Scientist: The target is an integrase domain-containing protein from Gammaproteobacteria, possibly just one domain of it.

Target sequence: IGARVGQIYFGVSELGWVKIQSALTPDAGAILEMQRALGLRAIEAIRSGQADTLLRLHRELTERGCARVFDGTKGARPRLVHPADVGRALAAVQRALEILEASGRRYLLARAEGAETTGLKQATKVYSDLCSRAKIQSHAARYAFAEERMQAYRNEGLSQREARIATSLDLGHGDGRGRYVASVYVRNG

Starting minibinder: SIREKMIEILPKMSNDELEKLYFEIYEFLRKNKGDSPEVKVMRAFLRLVRKFILERAERSARESQ

The predicted pose of the binder on its target:
């Protein structure tokens, strides 16, 4: 499992992901898998762990092969995520729904004592602690998504630069074209 | 049986009705913890309703392509 830190985010095998998830509670593992499959920030995956959001994600992935993410995003600004593996994304969302339904909770993530998470800081801390115990930084899931998405864009014929820009948009690194242009004009004007 | 009645009724429900039913069962389960026979039946119903919602969405997506 991910032997070296500097490259660890891109070197974790699928067997390594399975072992990491088996060390997590089912709810935390489902959140990590959503991060891996959809390129979500931890806070985005945690906030998306609600039945109405999960049903919407599944519908959008099914209908369009991409999905809007806005729960937990910067400034509540939506972005489209284009998974290279739509089947994995659908499975991740369906697994999250199944765990949530079995739990009977409003939110997917539970505290260690079984109490529902009521605040963003509490949910994030619980998830961070669980990931740390499984010896993974949750953002490694986003980097694995990015690596996969980059490669798929390159295989589709995009240049390295084009693939990097498209992947950056999927990850929510801002509206590079609009914000980049506005930033340049403000600096120069 | 109740299961047979659900299988007969669900195909006739609109998408809005299916989602409303899903969340009604979901809220029942949030308020009724445990493993009583009633709770187990309602969990099975929740999964069945979800299956109809998801499969109908898949069918609609194929027909629109």
């Amino acid at each position: 499992i991910g032997a070296r830190v500097g490259q660890i985010y891109f070197g974790v095998s699928e067997l390594g992901w399975v072992k990491i998830q088996s060390a997590l509670t089912p709810d935390a593992g489902a959140i990590l898998e959503m991060q891996r499959a959809l390129g979500l920030r931890a806070i985005e995956a945690i906030r998306s762990g609600q039945a109405d959001t999960l049903l919407r994600l599944h519908r959008e992935l099914t209908e369009r092969g991409c999905a809007r993410v806005f729960d937990g995003t910067k400034g509540a600004r939506p972005r489209l995520v284009h998974p290279a593996d739509v089947g994995r994304a659908l499975a991740a969302v369906q697994r999250a729904l199944e765990i949530l339904e079995a739990s009977g909770r409003r939110y997917l993530l539970a505290r260690a004592e079984g109490a529902e998470t009521t605040g963003l800081k509490q949910a994030t801390k619980v998830y961070s602690d669980l990931c740390s115990r499984a010896k993974i930084q949750s953002h490694a899931a986003r980097y694995a998504f990015a690596e996969e998405r980059m490669q798929a864009y390159r295989n589709e014929g995009l240049s390295q630069r084009e693939a990097r820009i498209a992947t950056s948009l999927d990850l929510g690194h801002g509206d590079g074209r609009g914000r980049y242009v506005a930033s340049v004009y403000v600096r120069n004007g | 049986s109740i299961r047979e009645k659900m299988i007969e009724i669900l195909p006739k429900m609109s998408n809005d009705e299916l989602e409303k039913l899903y969340f009604e069962i979901y809220e029942f389960l949030r308020k009724n913890k445990g493993d009583s026979p009633e709770v187990k039946v309602m969990r099975a119903f929740l999964r069945l309703v979800r299956k109809f919602i998801l499969e109908r969405a898949e069918r609609s997506a194929r027909e629109s392509q």

Colleague: All structures and changes in binding here are predicted by computation, not measured.

Scientist: What does L54G+A57G do in the binder's third helix?

Colleague: Computed binding goes down. Leu54 originally rests against target His58, while Ala57 grazes target Thr62. The mutant has no reliable pose. Glycine removes side chains and tends to loosen helices, so either effect could contribute.

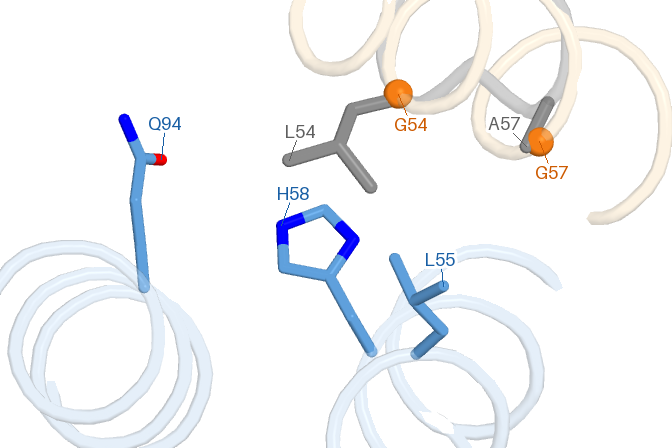
L54G+A57G is overlaid on the earlier pose near target Leu55, His58 and Gln94, with old side chains gray, new ones orange and target residues blue. Each close-up shows one of several predicted models, with close polar atoms joined by dashes; some don't hold up in repeat predictions, and the text doesn't count them.

Scientist: And E58A, further along that helix?

Colleague: It ranks about the same, so the starting design remains the running best. Binder Glu58 leans on target Thr62, and that contact may matter little, although the mutant's placement is uncertain.

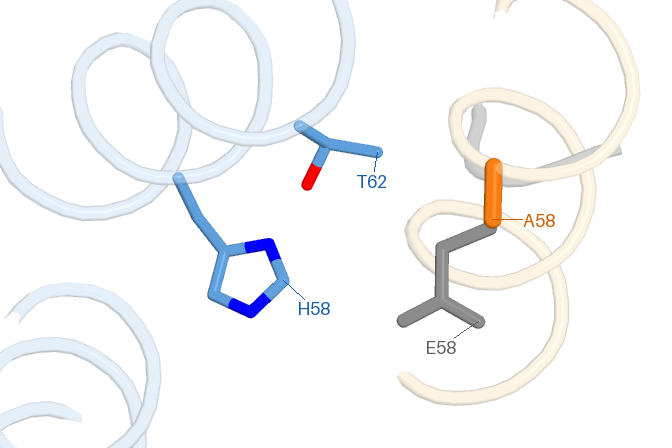
E58A is shown with target His58 and Thr62.

Scientist: What about Y22W in the second helix?

Colleague: That is expected to hurt. Binder Tyr22 lies against target Leu55 and Glu101 and hydrogen-bonds to the glutamate. Tryptophan is bulkier and lacks the hydroxyl, which may spoil the fit, but there is no dependable pose to confirm it.

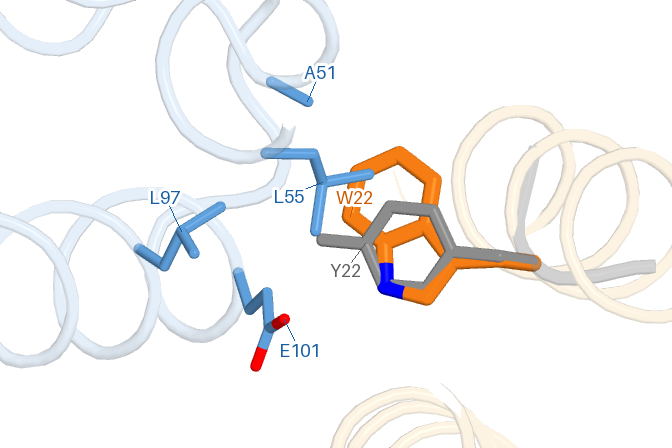
Y22W is overlaid on the earlier pose beside target Ala51, Leu55, Leu97 and Glu101.

Scientist: How does L46G+R50L fare in the third helix?

Colleague: It ranks lower. Binder Leu46 touches target Glu101, while Arg50 lies against target Leu97 and Glu101 and forms salt bridges with Glu98 and Glu101. Losing the positive charge beside these acids is a plausible cost, but the pose is uncertain and the glycine could also be responsible.

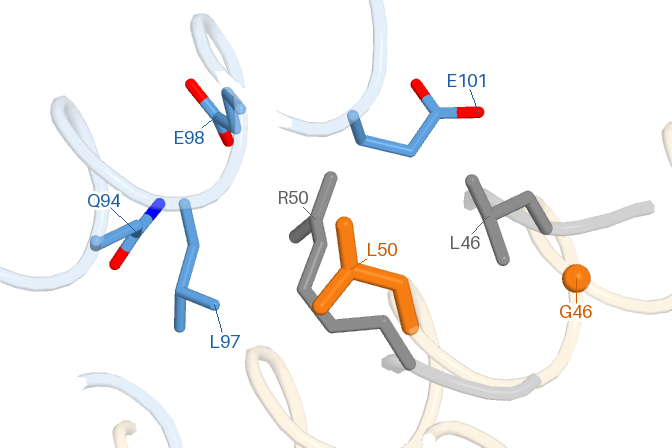
L46G+R50L is shown with target Gln94, Leu97, Glu98 and Glu101.

Scientist: What happens with L54F?

Colleague: Computed binding goes up sharply, making this the running best. Where leucine meets only target His58, phenylalanine also reaches Leu55, Gln94 and Leu97. The broad ring probably covers this partly hydrophobic patch more fully. Binder Arg43 also gains a hydrogen bond to the backbone of target Ala102.

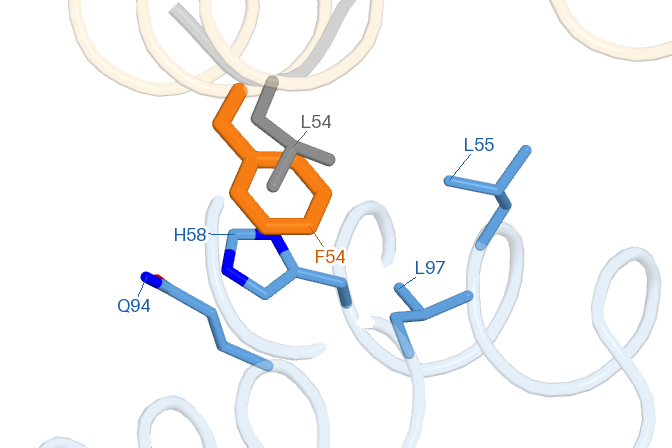
L54F is shown among target Leu55, His58, Gln94 and Leu97.

Scientist: And I7K in the first helix?

Colleague: The ranking hardly moves, and it is not kept. Neither isoleucine nor lysine makes lasting contact with the target from here.

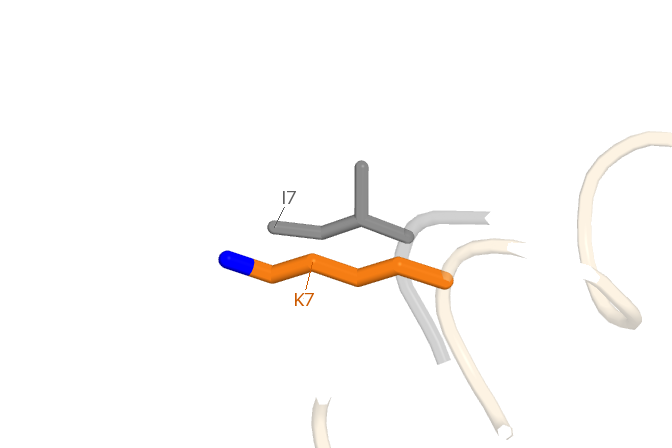
I7K is shown with no target residue close enough to draw.

Scientist: What about F45A+E58A, both in the third helix?

Colleague: The pair ranks higher and becomes the running best. Binder position 45 has no stable target contact before or after. Ala58 only brushes target Thr62, where glutamate rested against it, and binder Ala57 loosens its contact with Thr62 too. These contacts do not explain the gain. E58A alone was neutral in the starting design, but F45A is never tested alone, so the credit stays with the pair.

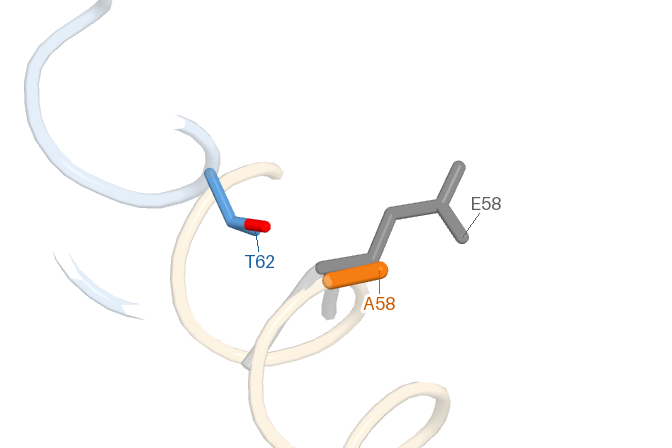
The E58A substitution is shown beside target Thr62.

Scientist: What does A57Y do on that helix?

Colleague: It is expected to help, and is carried forward. Alanine scarcely reaches target Thr62, whereas tyrosine lies against His58, Arg59 and Thr62 and hydrogen-bonds to the backbone of Leu55. Binder Ser60 and Ala61 also pick up contacts with target Glu63. The added coverage apparently outweighs losing binder Glu19's salt bridge to target Arg59 and binder Phe54's contact with target Leu55.

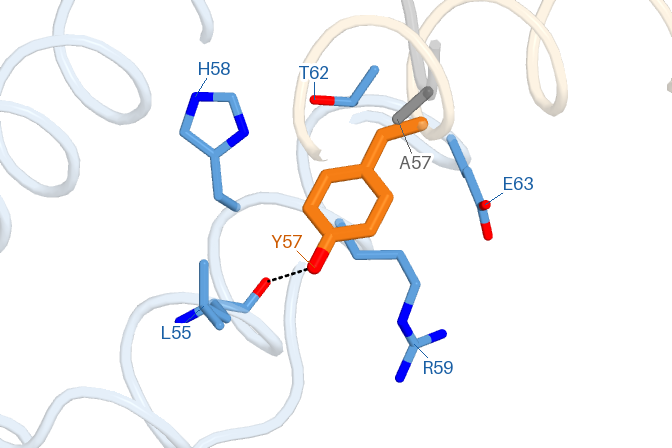
A57Y is shown with target Leu55, His58, Arg59, Thr62 and Glu63.

Scientist: And Y26F in the second helix?

Colleague: Computed binding is essentially unchanged, so tyrosine stays. Both rings sit against target Ala51 and Leu100, but phenylalanine loses the hydrogen bond to the backbone of target Arg105. Binder Arg43 also loses its hydrogen bond, while binder Arg30 gains contact with Arg105. The hydroxyl seems dispensable.

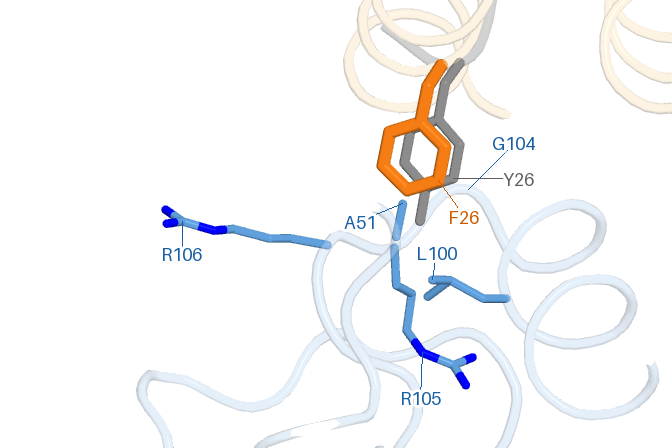
Y26F is shown with target Ala51, Leu100, Gly104, Arg105 and Arg106.

Scientist: How about Y57G+A61N, toward the third helix's end?

Colleague: It ranks far lower. Glycine gives up the tyrosine's packing and hydrogen bond, leaving a faint touch on target Thr62. Asn61 keeps alanine's contacts with target Thr62 and Glu63 and adds a hydrogen bond to Thr62's backbone. Binder Glu19 regains its salt bridge, while binder Ser60 loses its hydrogen bond. The missing ring is the likeliest cause, though the substitutions are not separated.

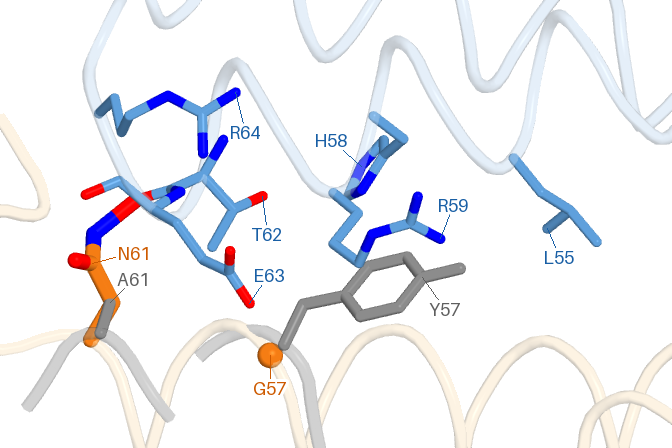
Y57G+A61N is shown with target Leu55, His58, Arg59, Thr62, Glu63 and Arg64.

Scientist: What about R30D+A61D?

Colleague: Computed binding drops steeply. Arg30, on the binder's second helix, rests against target Arg106 and forms a salt bridge with Glu113; aspartate merely skims target Gly104. Asp61 loses contact with target Thr62 and puts a negative charge against Glu63. Either the lost bridge or charge repulsion could be to blame.

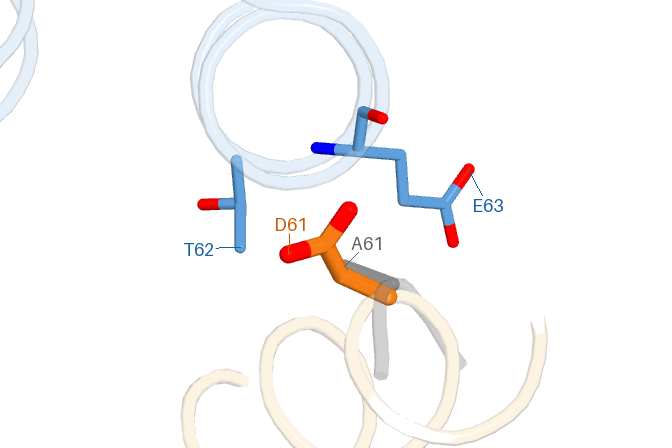
The A61D substitution is shown beside target Thr62 and Glu63.

Scientist: Does R3E in the first helix change anything?

Colleague: It ranks level with the running best and is set aside. Neither side chain steadily engages the target, which probably explains why reversing the charge matters so little.

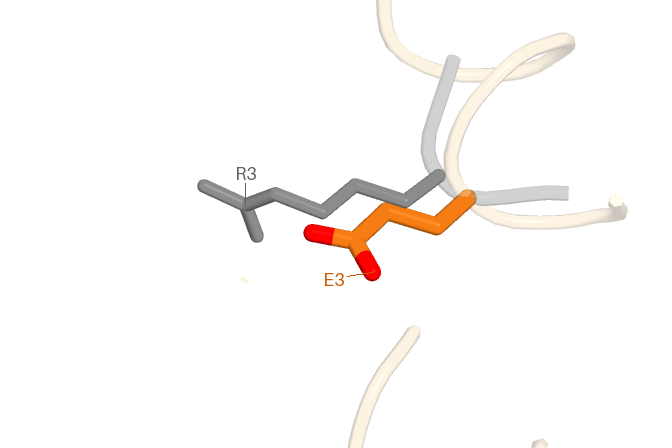
R3E is shown with no target residue within drawing range.

Scientist: And S60N in the third helix?

Colleague: It is expected to make little difference, so serine stays. Both polar side chains can donate a hydrogen bond, and each makes one to target Glu63.

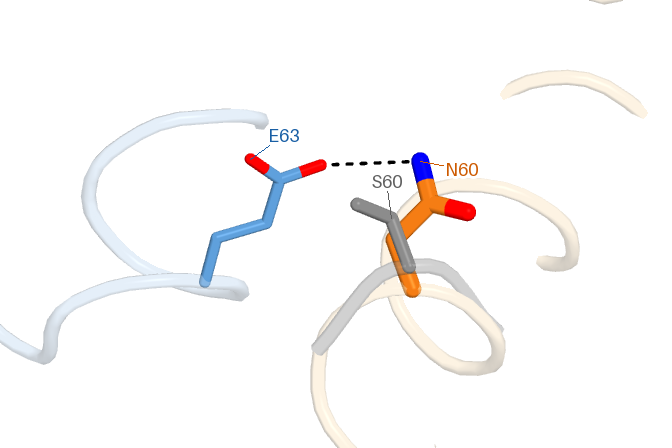
S60N is shown beside target Glu63.

Scientist: What happens with R50K?

Colleague: It is expected to hurt badly. Lysine keeps the charge, yet the mutant cannot be placed with confidence. Arginine's longer reach and flat, branched tip may be what lets it span target Glu98 and Glu101 while lying against Leu97.

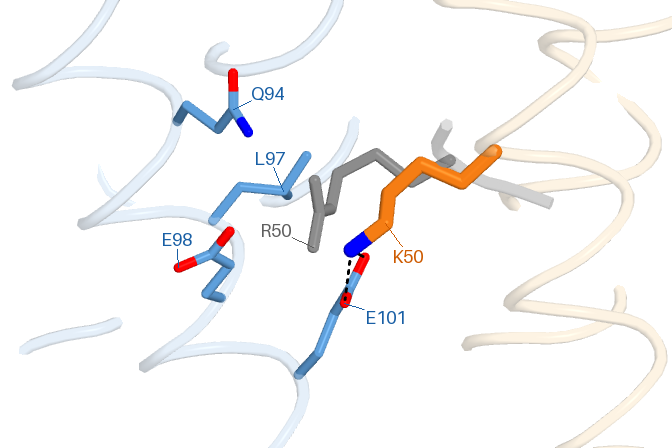
R50K is shown with target Gln94, Leu97, Glu98 and Glu101.

Scientist: And F23M in the second helix?

Colleague: That ranks much lower. Binder Phe23 covers target Ala51, Asp52 and Leu55, and methionine no longer reaches Leu55. Binder Arg43 lets go of target Ala102, and binder Tyr57 loses its hydrogen bond. New contacts from binder Glu19 and Tyr26 do not appear to compensate. The rigid ring may seat the interface better than a flexible chain.

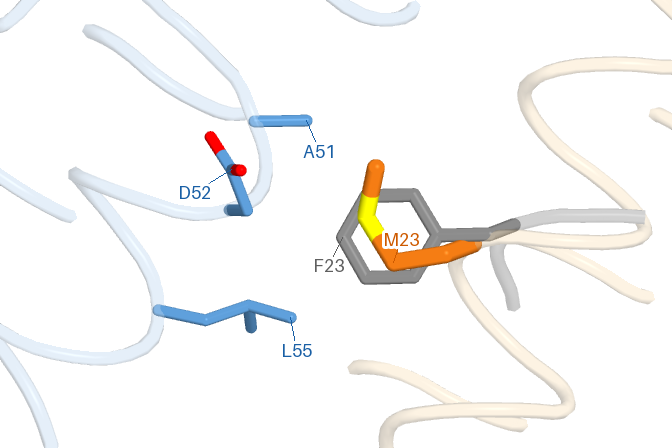
F23M is shown with target Ala51, Asp52 and Leu55.

Scientist: What about K33R, in the loop after that helix?

Colleague: Computed binding holds about steady, and lysine stays. It hydrogen-bonds to the backbone of target Gly104, whereas arginine only brushes Ser103, Gly104 and Arg105, suggesting that the bond contributes little.

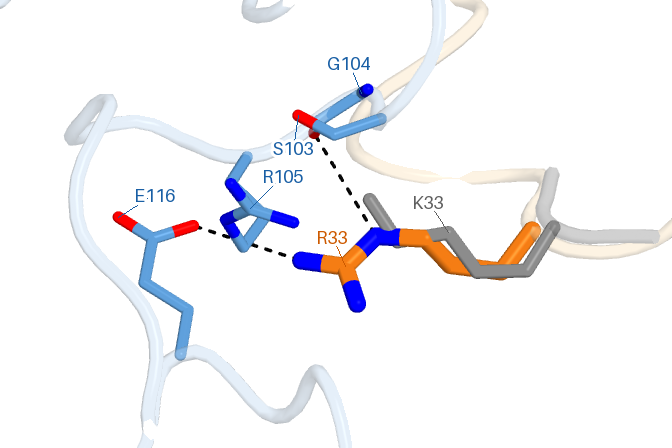
K33R is shown with target Ser103, Gly104, Arg105 and Glu116.

Scientist: Which design comes out best overall?

Colleague: The one carrying F45A+L54F+A57Y+E58A. It ranks far higher than the start, with a confidently predicted interface.

Final sequence: SIREKMIEILPKMSNDELEKLYFEIYEFLRKNKGDSPEVKVMRAALRLVRKFIFERYARSARESQ

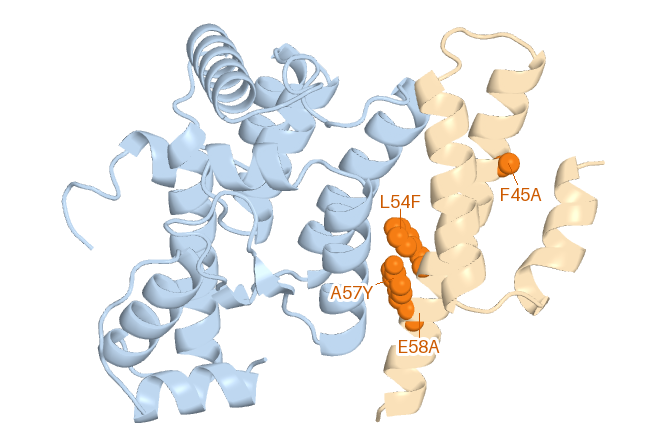
The final complex shows the target in pale blue and the binder in pale orange, with side chains that differ from the start as orange spheres.

Scientist: So what does this target want from a binder?

Colleague: The predictions favor aromatic side chains on the binder's second and third helices, covering the target surface around Leu55, His58 and Leu97. That means Tyr22, Phe23, Phe54 and Tyr57, with either tyrosine or phenylalanine at 26. They also favor arginine specifically at binder position 50, facing target Glu98 and Glu101. Keeping binder Arg30, Leu46 and Ala61 is prudent, though each is changed only in a pair. Binder positions 3, 7, 33 and 60 tolerate the substitutions tried.

They argue against tryptophan at 22, methionine at 23 and lysine at 50 and, less conclusively, against glycines along the third helix's binding face or aspartates at 30 and 61.